Fitting a nanobody to a DUF2071 protein

The site on this target, a DUF2071 domain-containing protein from Planococcaceae, mixes proline and phenylalanine rings with charged side chains and exposed backbone. A binder has to cover the nonpolar surface without depriving the polar groups of partners. All structures and binding effects described here are computed, and none has been measured.

Target sequence: MNFQKGGRTMEKPWVMAQTWRNLVFLHWPISADALRPFIPSELAIDLYDGQAWIGVVPFIADHTRLRFFFPFPIAGNYRELNVRTYVRCNGRAGVYFFSLDADSLLAVKAASAGGFLPYRYARINSGSKGSRHLFTSRPAASIHGENFRMGFTPAAGILEASKLERWLTERYCLWTKPKAILYRVDIAHAPWRLQNVHIEIAENSLAPFLPAGWNAGQPLAHFSGVQKTRFYPPVKETM

Starting nanobody: EVQLVESGGGLVQAGGSLRLSCVASGIELSWGLQAWYRQPPGNERDWVATINNGDTYYADSVKGRFTVSRDNAKNTLYLQMNSLEPEDTATYYCWDFHNSIWGQGTLVTVSS

In silico complex, binder last:
């Protein structure tokens, strides 16, 4: 198992690990101007051929563990749907999350403690019939109007990832800014093993802060069946 | 119950000023991201201004004329609108990012 992480030092211990299963990357191009008001000013919006990108990523989180409570899982299996974009800071490329929806109250409370990550509770269902999978997310009663419903069917075979596909997916840190302080969290995982996937999006009212029609076109879509991840302690980002 | 309630809209002559308020209940606005949007008659909802912690952002059409601010003690978001133009006529909505909730809107009509 090959893990990649930014910068090499004597290995700091990871603080959380989990396995992501049945993950779908959905990506739409968008102007950087549409994103700027919603991203901390310290973070440059990362561009590919002059365009920014929105990622919508449903998956199943599995085997969630904290290093200090090994082998005790803290959240069990849960489903997640996140909305993100791609940013740069201090010479690193990474991810900025607009929202992370999960169907585990424990995961939401733990990850959103002190406002650290924008986790929200949602009613999420997933399942399969033959080779076709269904993923649906409905907001909890206190959150209005952000619905998602997609069917998908992965194709066999691991792709040789294009330059754009690597640019979208080979990200090894995230940034978050609770209470006006910018933090980086380094993430280690193997290079993505991507597959083509046929998708049918029946409903997508996510990210209502973006201009109408941001999601009207066909997204780029990629599937990965399993990815093991490790998260490292948050580091206050210095500018 | 989580709720955003806008007020302060009305009829004003071009060149005038209005201050819109958005009072939140059931959630805390402090340290969050909130925005004002507007929907002109017969048109789609447009972004107007954002406050994100200490950072503020404005659409080009309102920059220099509008100011977004937040009073954390009153749990209230404000939009100060100066030098109003007829093109500013719209229903104005406040929005809280984290909870993905909209207010009911307040109508601003700017007459020439």
């Amino acid at each position: 198992m090959n893990f990649q992480k930014g910068g090499r030092t004597m290995e700091k211990p990871w603080v959380m690990a989990q396995t992501w299963r049945n993950l779908v990357f959905l990506h739409w191009p968008i102007s950087a101007d549409a994103l700027r008001p919603f991203i901390p000013s310290e973070l440059a919006i990362d561009l590919y051929d002059g365009q920014a990108w929105i990622g919508v990523v449903p998956f199943i989180a599995d085997h969630t563990r904290l290093r200090f409570f090994f082998p005790f899982p803290i959240a069990g299996n849960y489903r997640e749907l996140n909305v993100r974009t791609y940013v740069r800071c201090n010479g690193r490329a990474g991810v900025y999350f607009f929202s992370l929806d999960a169907d585990s109250l424990l995961a939401v409370k733990a990850a959103s403690a002190g406002g650290f990550l924008p986790y929200r509770y949602a009613r999420i269902n997933s399942g399969s019939k033959g080779s076709r999978h269904l993923f649906t997310s409905r907001p909890a009663a206190s959150i209005h109007g952000e619905n998602f419903r997609m069917g998908f069917t992965p194709a066999a075979g691991i792709l040789e990832a294009s330059k754009l596909e690597r640019w979208l997916t080979e990200r090894y840190c995230l940034w978050t800014k609770p209470k006006a302080i910018l933090y980086r969290v380094d993430i280690a995982h193997a290079p993505w093993r991507l597959q083509n996937v046929h998708i049918e999006i029946a409903e997508n009212s996510l990210a209502p802060f973006l201009p109408a029609g941001w999601n009207a076109g066909q997204p780029l879509a990629h599937f990965s069946g399993v990815q093991k991840t490790r998260f490292y302690p948050p580091v206050k980002e210095t500018m | 119950e989580v709720q955003l309630v806008e007020s302060g809209g009305g009829l004003v002559q071009a060149g005038g000023s209005l201050r819109l308020s958005c009072v939140a209940s059931g959630i805390e606005l402090s340290w969050g991201l909130q925005a004002w949007y507007r929907q002109p008659p017969g048109n789609e909802r447009d972004w107007v201004a954002t406050i994100n912690n200490g950072d503020t952002y404005y659409a080009d059409s309102v920059k220099g004329r509008f100011t977004v601010s937040r009073d954390n003690a009153k749990n209230t978001l404000y939009l100060q609108m100066n030098s109003l133009e007829p093109e500013d006529t719209a229903t104005y909505y406040c929005w809280d990012f984290h909870n993905s909730i909209w207010g009911q809107g307040t109508l601003v009509t700017v007459s020439s």

Residues are numbered sequentially along each chain, without an antibody numbering scheme. The nanobody initially meets the target's helical Pro37 and Phe38 with CDR1, CDR2 and framework residues, and the target's loop residues Pro208 and Phe209 with framework and CDR3 aromatics. Each variant is built from the best design so far, called the working design, and compared with it.

1. N52D in CDR2, with F97R, S100Y and I101D in CDR3, is predicted to be very harmful. Binder position 97 gives up packing against the target's Phe98 and Phe209 for a hydrogen bond to its Tyr96. The binder's Tyr100 lies against target Arg120, Ile143 and His144 but lacks serine's bond to target Glu146. The binder's Asp101 bonds to nearby target backbone, while its Asp52 only grazes the surface. The new polar contacts apparently fail to repay those lost.

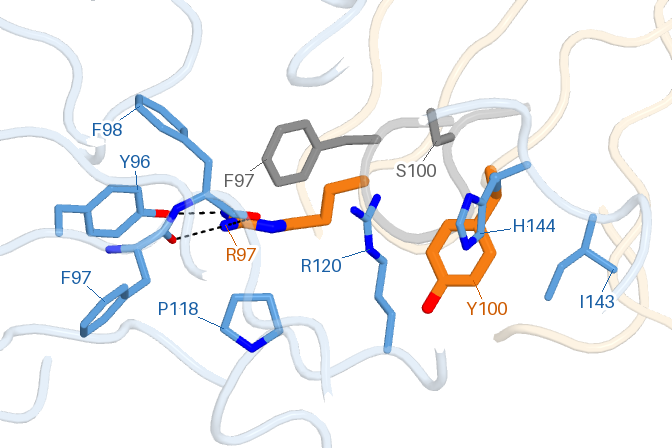
S100Y and F97R near target Tyr96, Phe98, Arg120 and Ile143, with old side chains gray, new ones orange and target residues blue. Each close-up shows one of several predicted models, with close polar atoms joined by dashes; the text counts only contacts that most of the models share.

2. With W95M, F97H and S100Y, all in CDR3, predicted affinity decreases sharply. The binder's Met95 and His97 still touch target Phe209, but the contact with target Phe98 goes. The binder's Tyr100 packs broadly, yet again makes no hydrogen bond to target Glu146. Smaller side chains may cover the target's rings less well.

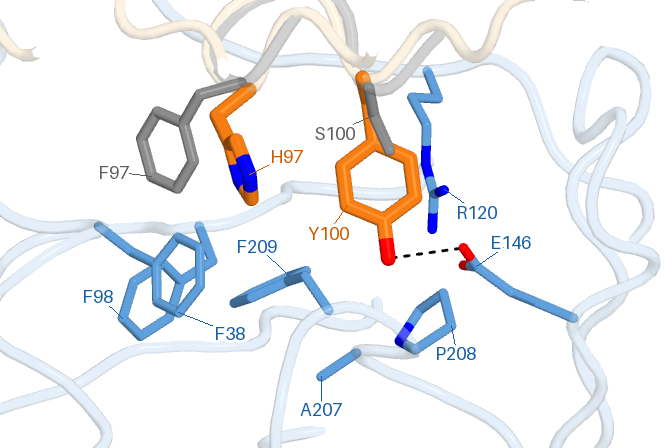
S100Y and F97H near target Phe98, Glu146 and Phe209, with the old binder laid onto the new pose.

3. L33V in CDR1, with T50R, N53W and Y57W in CDR2, is expected to hurt badly. The original residues rest on the target's Phe38, Pro37 and Ala180, and the variant has no reliable modelled placement. Crowding around Pro37 by the larger side chains at binder positions 50 and 57 is one possible cause.

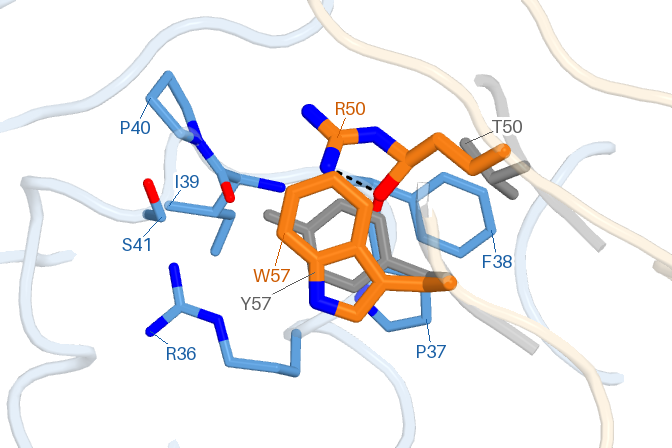
T50R and Y57W near target Arg36, Pro37 and Phe38.

4. N53G in CDR2 and H98R in CDR3 are together expected to enhance affinity, and both enter the working design. Glycine gives up asparagine's contact with target Ala180. Arginine trades histidine's packing on target Pro118 for glancing contacts with target Ser112, Gly115 and Arg120. These contacts do not explain the gain.

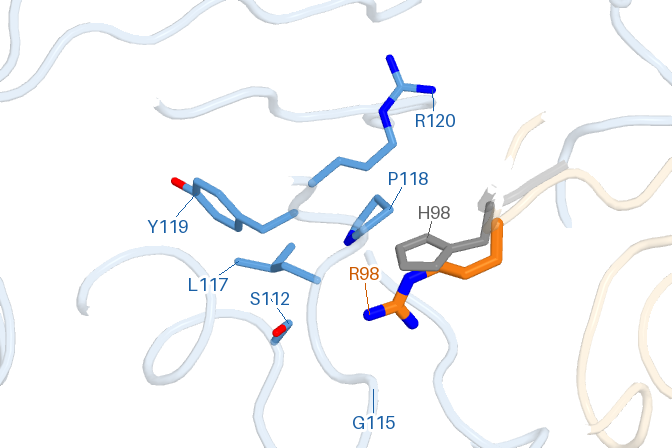
H98R near target Ser112, Gly115, Pro118 and Arg120.

5. The predicted effect of F97L and I101N, both in CDR3, is strongly negative. The binder's Asn101 forms a hydrogen bond to target Ser142, which isoleucine only brushed. Leucine keeps the contact with target Phe209 but loses target Phe98, suggesting that nonpolar character alone does not replace the binder's phenylalanine.

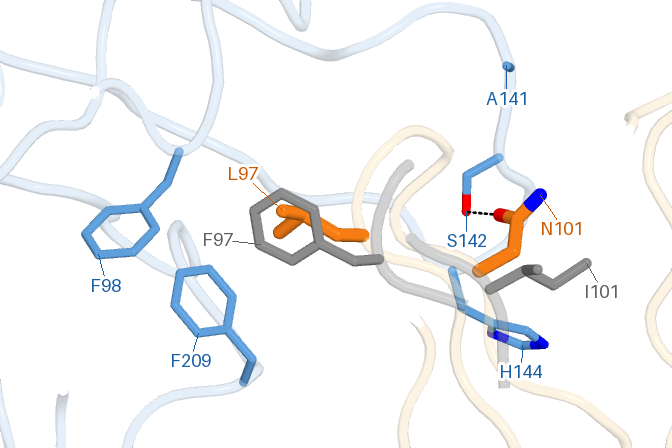
F97L and I101N near target Phe98, Ser142 and Phe209.

6. W31E, D55W and R98S, one in each CDR, are expected to reduce affinity greatly. The binder's Glu31 keeps target Ala180 but loses Lys179, its Trp55 retains the bond to target Ser41, and its Ser98 has no steady partner. Elsewhere, binder Asn52 gains bonds to target backbone, but CDR3 loses its Phe97 contact with target Phe209 and its Ser100 bond to target Glu146. Those indirect losses may be the greater cost.

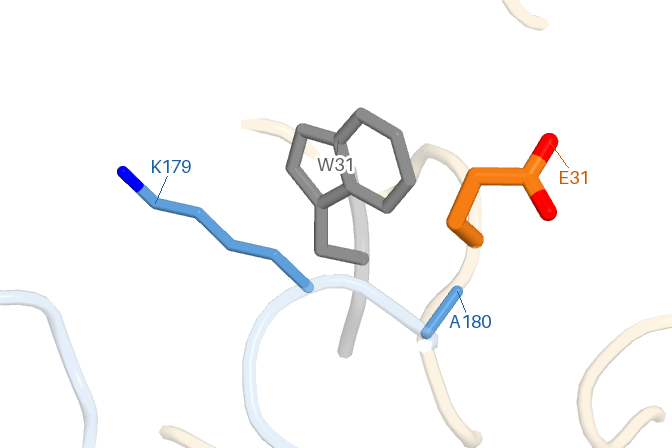
W31E beside target Lys179 and Ala180.

7. Combining L33Y in CDR1, Y57I in CDR2 and F97N in CDR3 is predicted to be very harmful. The binder's Tyr33 adds a hydrogen bond to the backbone of target Phe38. However, its Ile57 reaches only target Pro37, where tyrosine also covered Arg36. Its Asn97 leaves target Phe98 and Phe209 without finding another partner, so lost packing plausibly outweighs the added bond.

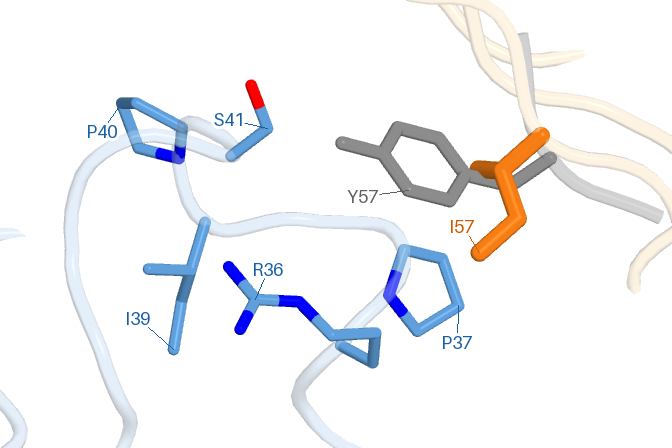
Y57I near target Arg36 and Pro37.

8. Predicted affinity decreases steeply with T50M and D55H in CDR2 and W95Y and N99S in CDR3. The replaced residues pack against target Pro37, bond to Ser41, pack against Phe209 and skim Ile143, respectively. No dependable pose emerges, so the loss cannot be traced to one substitution.

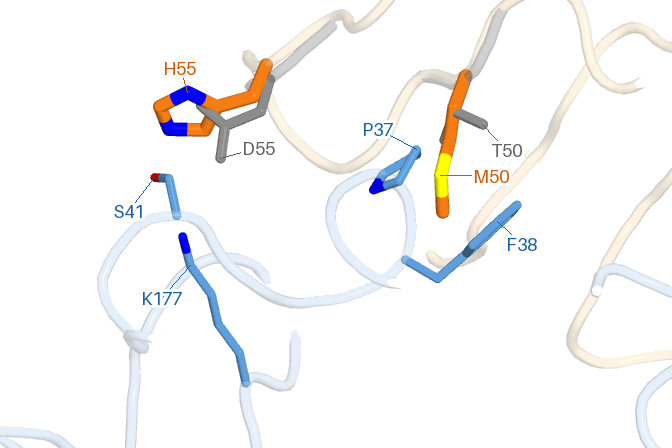
D55H and T50M near target Pro37, Phe38 and Ser41, with the variant laid onto the earlier design's pose.

9. L33V in CDR1, Y57L in CDR2, and R98L and S100R in CDR3 are expected to hurt considerably. The substitutions alter the residues that cover target Phe38, Arg36 and Pro37, graze Arg120 and bond to Glu146. The modelled complex is too uncertain to show what takes the place of these contacts.

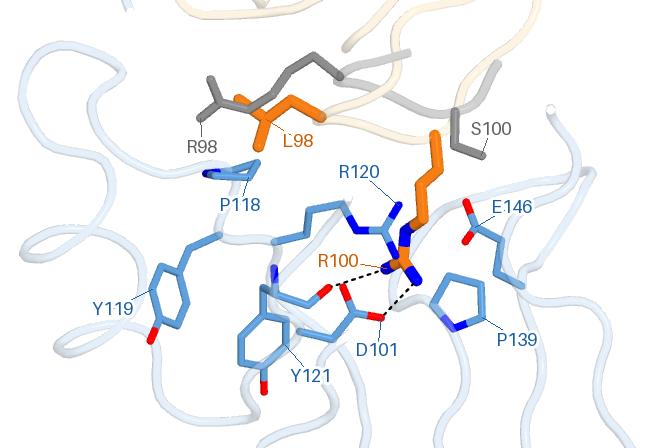
S100R and R98L near target Asp101, Pro118, Arg120 and Glu146.

10. For L33Y, D55N and R98Y, spread over the three CDRs, the predicted effect is again strongly negative. Tyrosines replace the leucine on target Phe38 and a lightly engaged arginine, and the partner of target Ser41 loses its charge. Without a credible pose, the cause remains open.

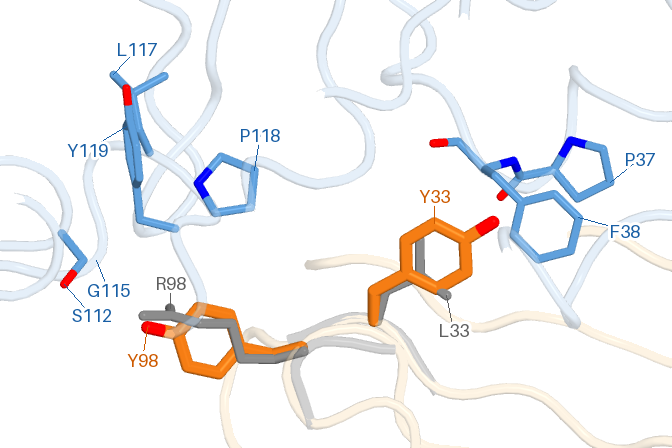
R98Y and L33Y near target Phe38, Gly115 and Pro118, with the variant laid onto the earlier design's pose.

11. D55A in CDR2 with I101L in CDR3 is predicted to be harmless but no improvement, and is not kept. Neither new side chain has a steady contact, and the bond to target Ser41 disappears. The pose shifts, costing CDR3 the contacts of Phe97 with target Phe209 and of Ser100 with target Glu146. New bonds from binder Arg45 to target His144, and from binder Asn52 to the backbone of target Pro37, may compensate.

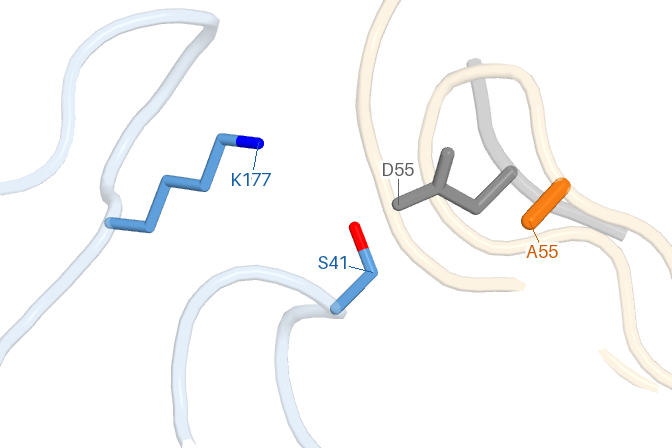
D55A near target Ser41 and Lys177.

12. With L33V in CDR1, T56L in CDR2 and F97K in CDR3, predicted affinity increases, and all three join the working design. The binder's Lys97 leaves the target's phenylalanines to pack against and hydrogen-bond with target Tyr96, a pairing suited to lysine's long chain and polar tip. Binder Val33 touches target Phe38 more lightly than leucine did, and position 56 stays out of contact. Meanwhile, binder Thr50 reaches target Phe38, and binder Asn52 bonds to the backbone of target Pro37 and Ile39. Arginine also bonded to Tyr96 in variant 1, and Val33 appeared in variants 3 and 9, so the benefit probably depends on the combination.

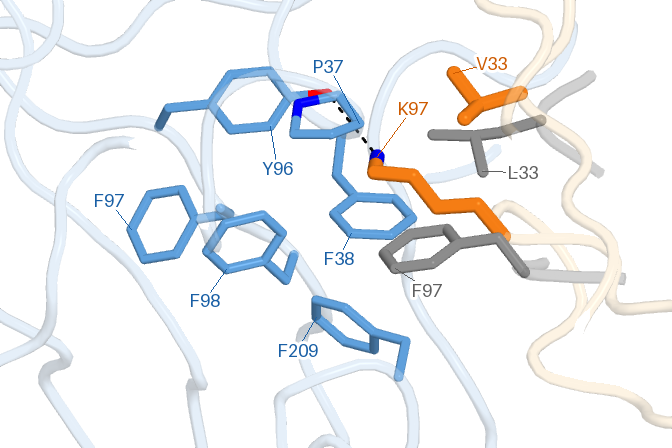
F97K and L33V near target Pro37, Phe38, Tyr96 and Phe98.

13. S30D, W31D and Q34N in CDR1, with S100R in CDR3, are predicted to be helpful, and all four are carried forward. Binder Ser100, by now bonded to target Arg120, gives way to an arginine that packs against target Ser99 and Arg120 and forms salt bridges with target Asp101 and Glu146. The two carboxylates presumably offset the repulsion from Arg120. Binder position 31 loses most of its contact with target Lys179 and Ala180, while positions 30 and 34 have no steady partners. The salt bridges are the likeliest source of the gain, although the same arginine did not rescue variant 9.

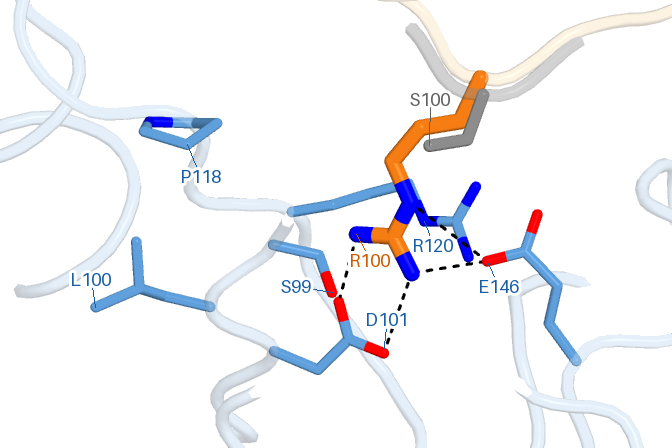
S100R near target Ser99, Asp101, Arg120 and Glu146.

14. A35M in CDR1 with R100S in CDR3 is expected to reduce affinity severely. Serine cannot form arginine's salt bridges, and methionine adds bulk where alanine just touched target Phe38. No trustworthy pose results. Earlier working designs tolerated serine at binder position 100, so crowding by methionine may contribute.

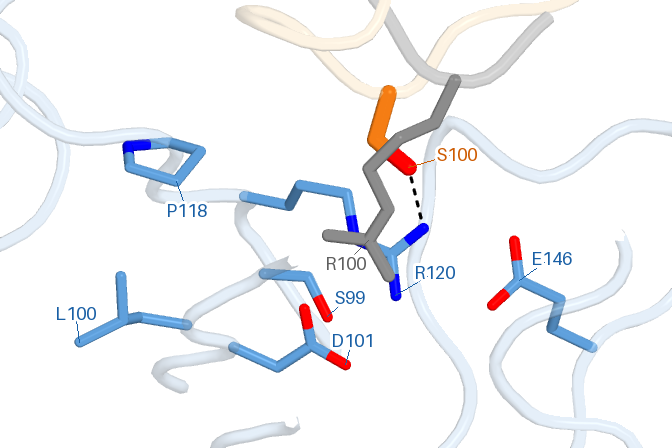
R100S near target Asp101, Arg120 and Glu146.

15. K97L and R100N, both in CDR3, bring a large decrease in predicted affinity. Leucine touches target Phe209 but gives up the bond to target Tyr96, and asparagine offers one hydrogen bond to target Glu146 in place of the salt bridges. The binder's framework also loses contact with target Phe38 and Ala212. The result is consistent with a role for the two basic side chains, without separating their contributions.

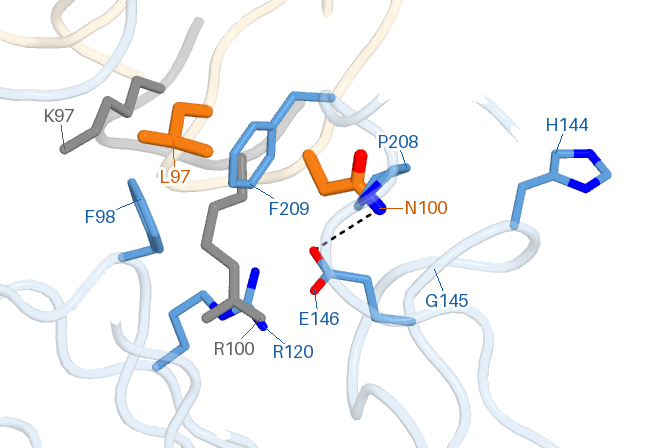
R100N and K97L near target Arg120, Glu146 and Phe209.

The best design overall is variant 13, which combines the substitutions of variants 4, 12 and 13. It has a confidently modelled interface and is predicted to bind far better than the starting nanobody.

Final nanobody: EVQLVESGGGLVQAGGSLRLSCVASGIELDDGVNAWYRQPPGNERDWVATINGGDLYYADSVKGRFTVSRDNAKNTLYLQMNSLEPEDTATYYCWDKRNRIWGQGTLVTVSS

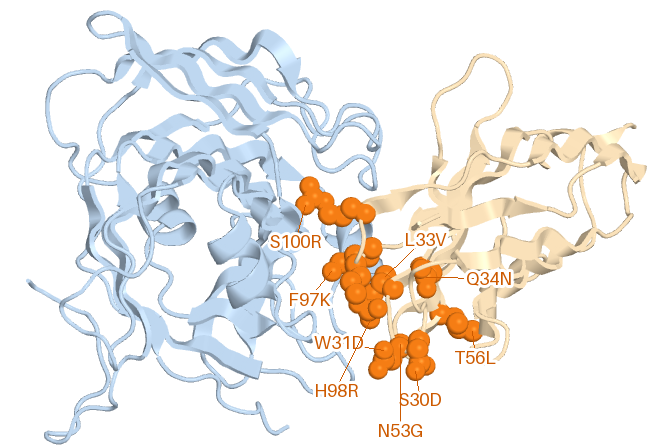
The final complex, with the target pale blue, the binder pale orange and side chains that differ from the start shown as orange spheres.

For this target, the predictions favor an aromatic core with specific polar contacts around it. The binder's Trp47 and Tyr57, aided by the small Val33 and Thr50, cover the target's Arg36 to Phe38, while its Tyr37, Trp95 and Trp102 cover the target's Pro208 and Phe209. Binder Asn52 and Tyr37 supply hydrogen bonds to target backbone, whereas the bond from binder Asp55 to target Ser41 appears dispensable. In CDR3, the favored pairings are lysine at 97 with target Tyr96 and arginine at 100 with target Asp101 and Glu146.

The predictions disfavor variants with added bulk at binder positions 33, 35 or 50, loss of Tyr57 or Trp95, leucine at 97, or tyrosine at 100. Every substitution was tested alongside others, so these preferences are inferences from combinations.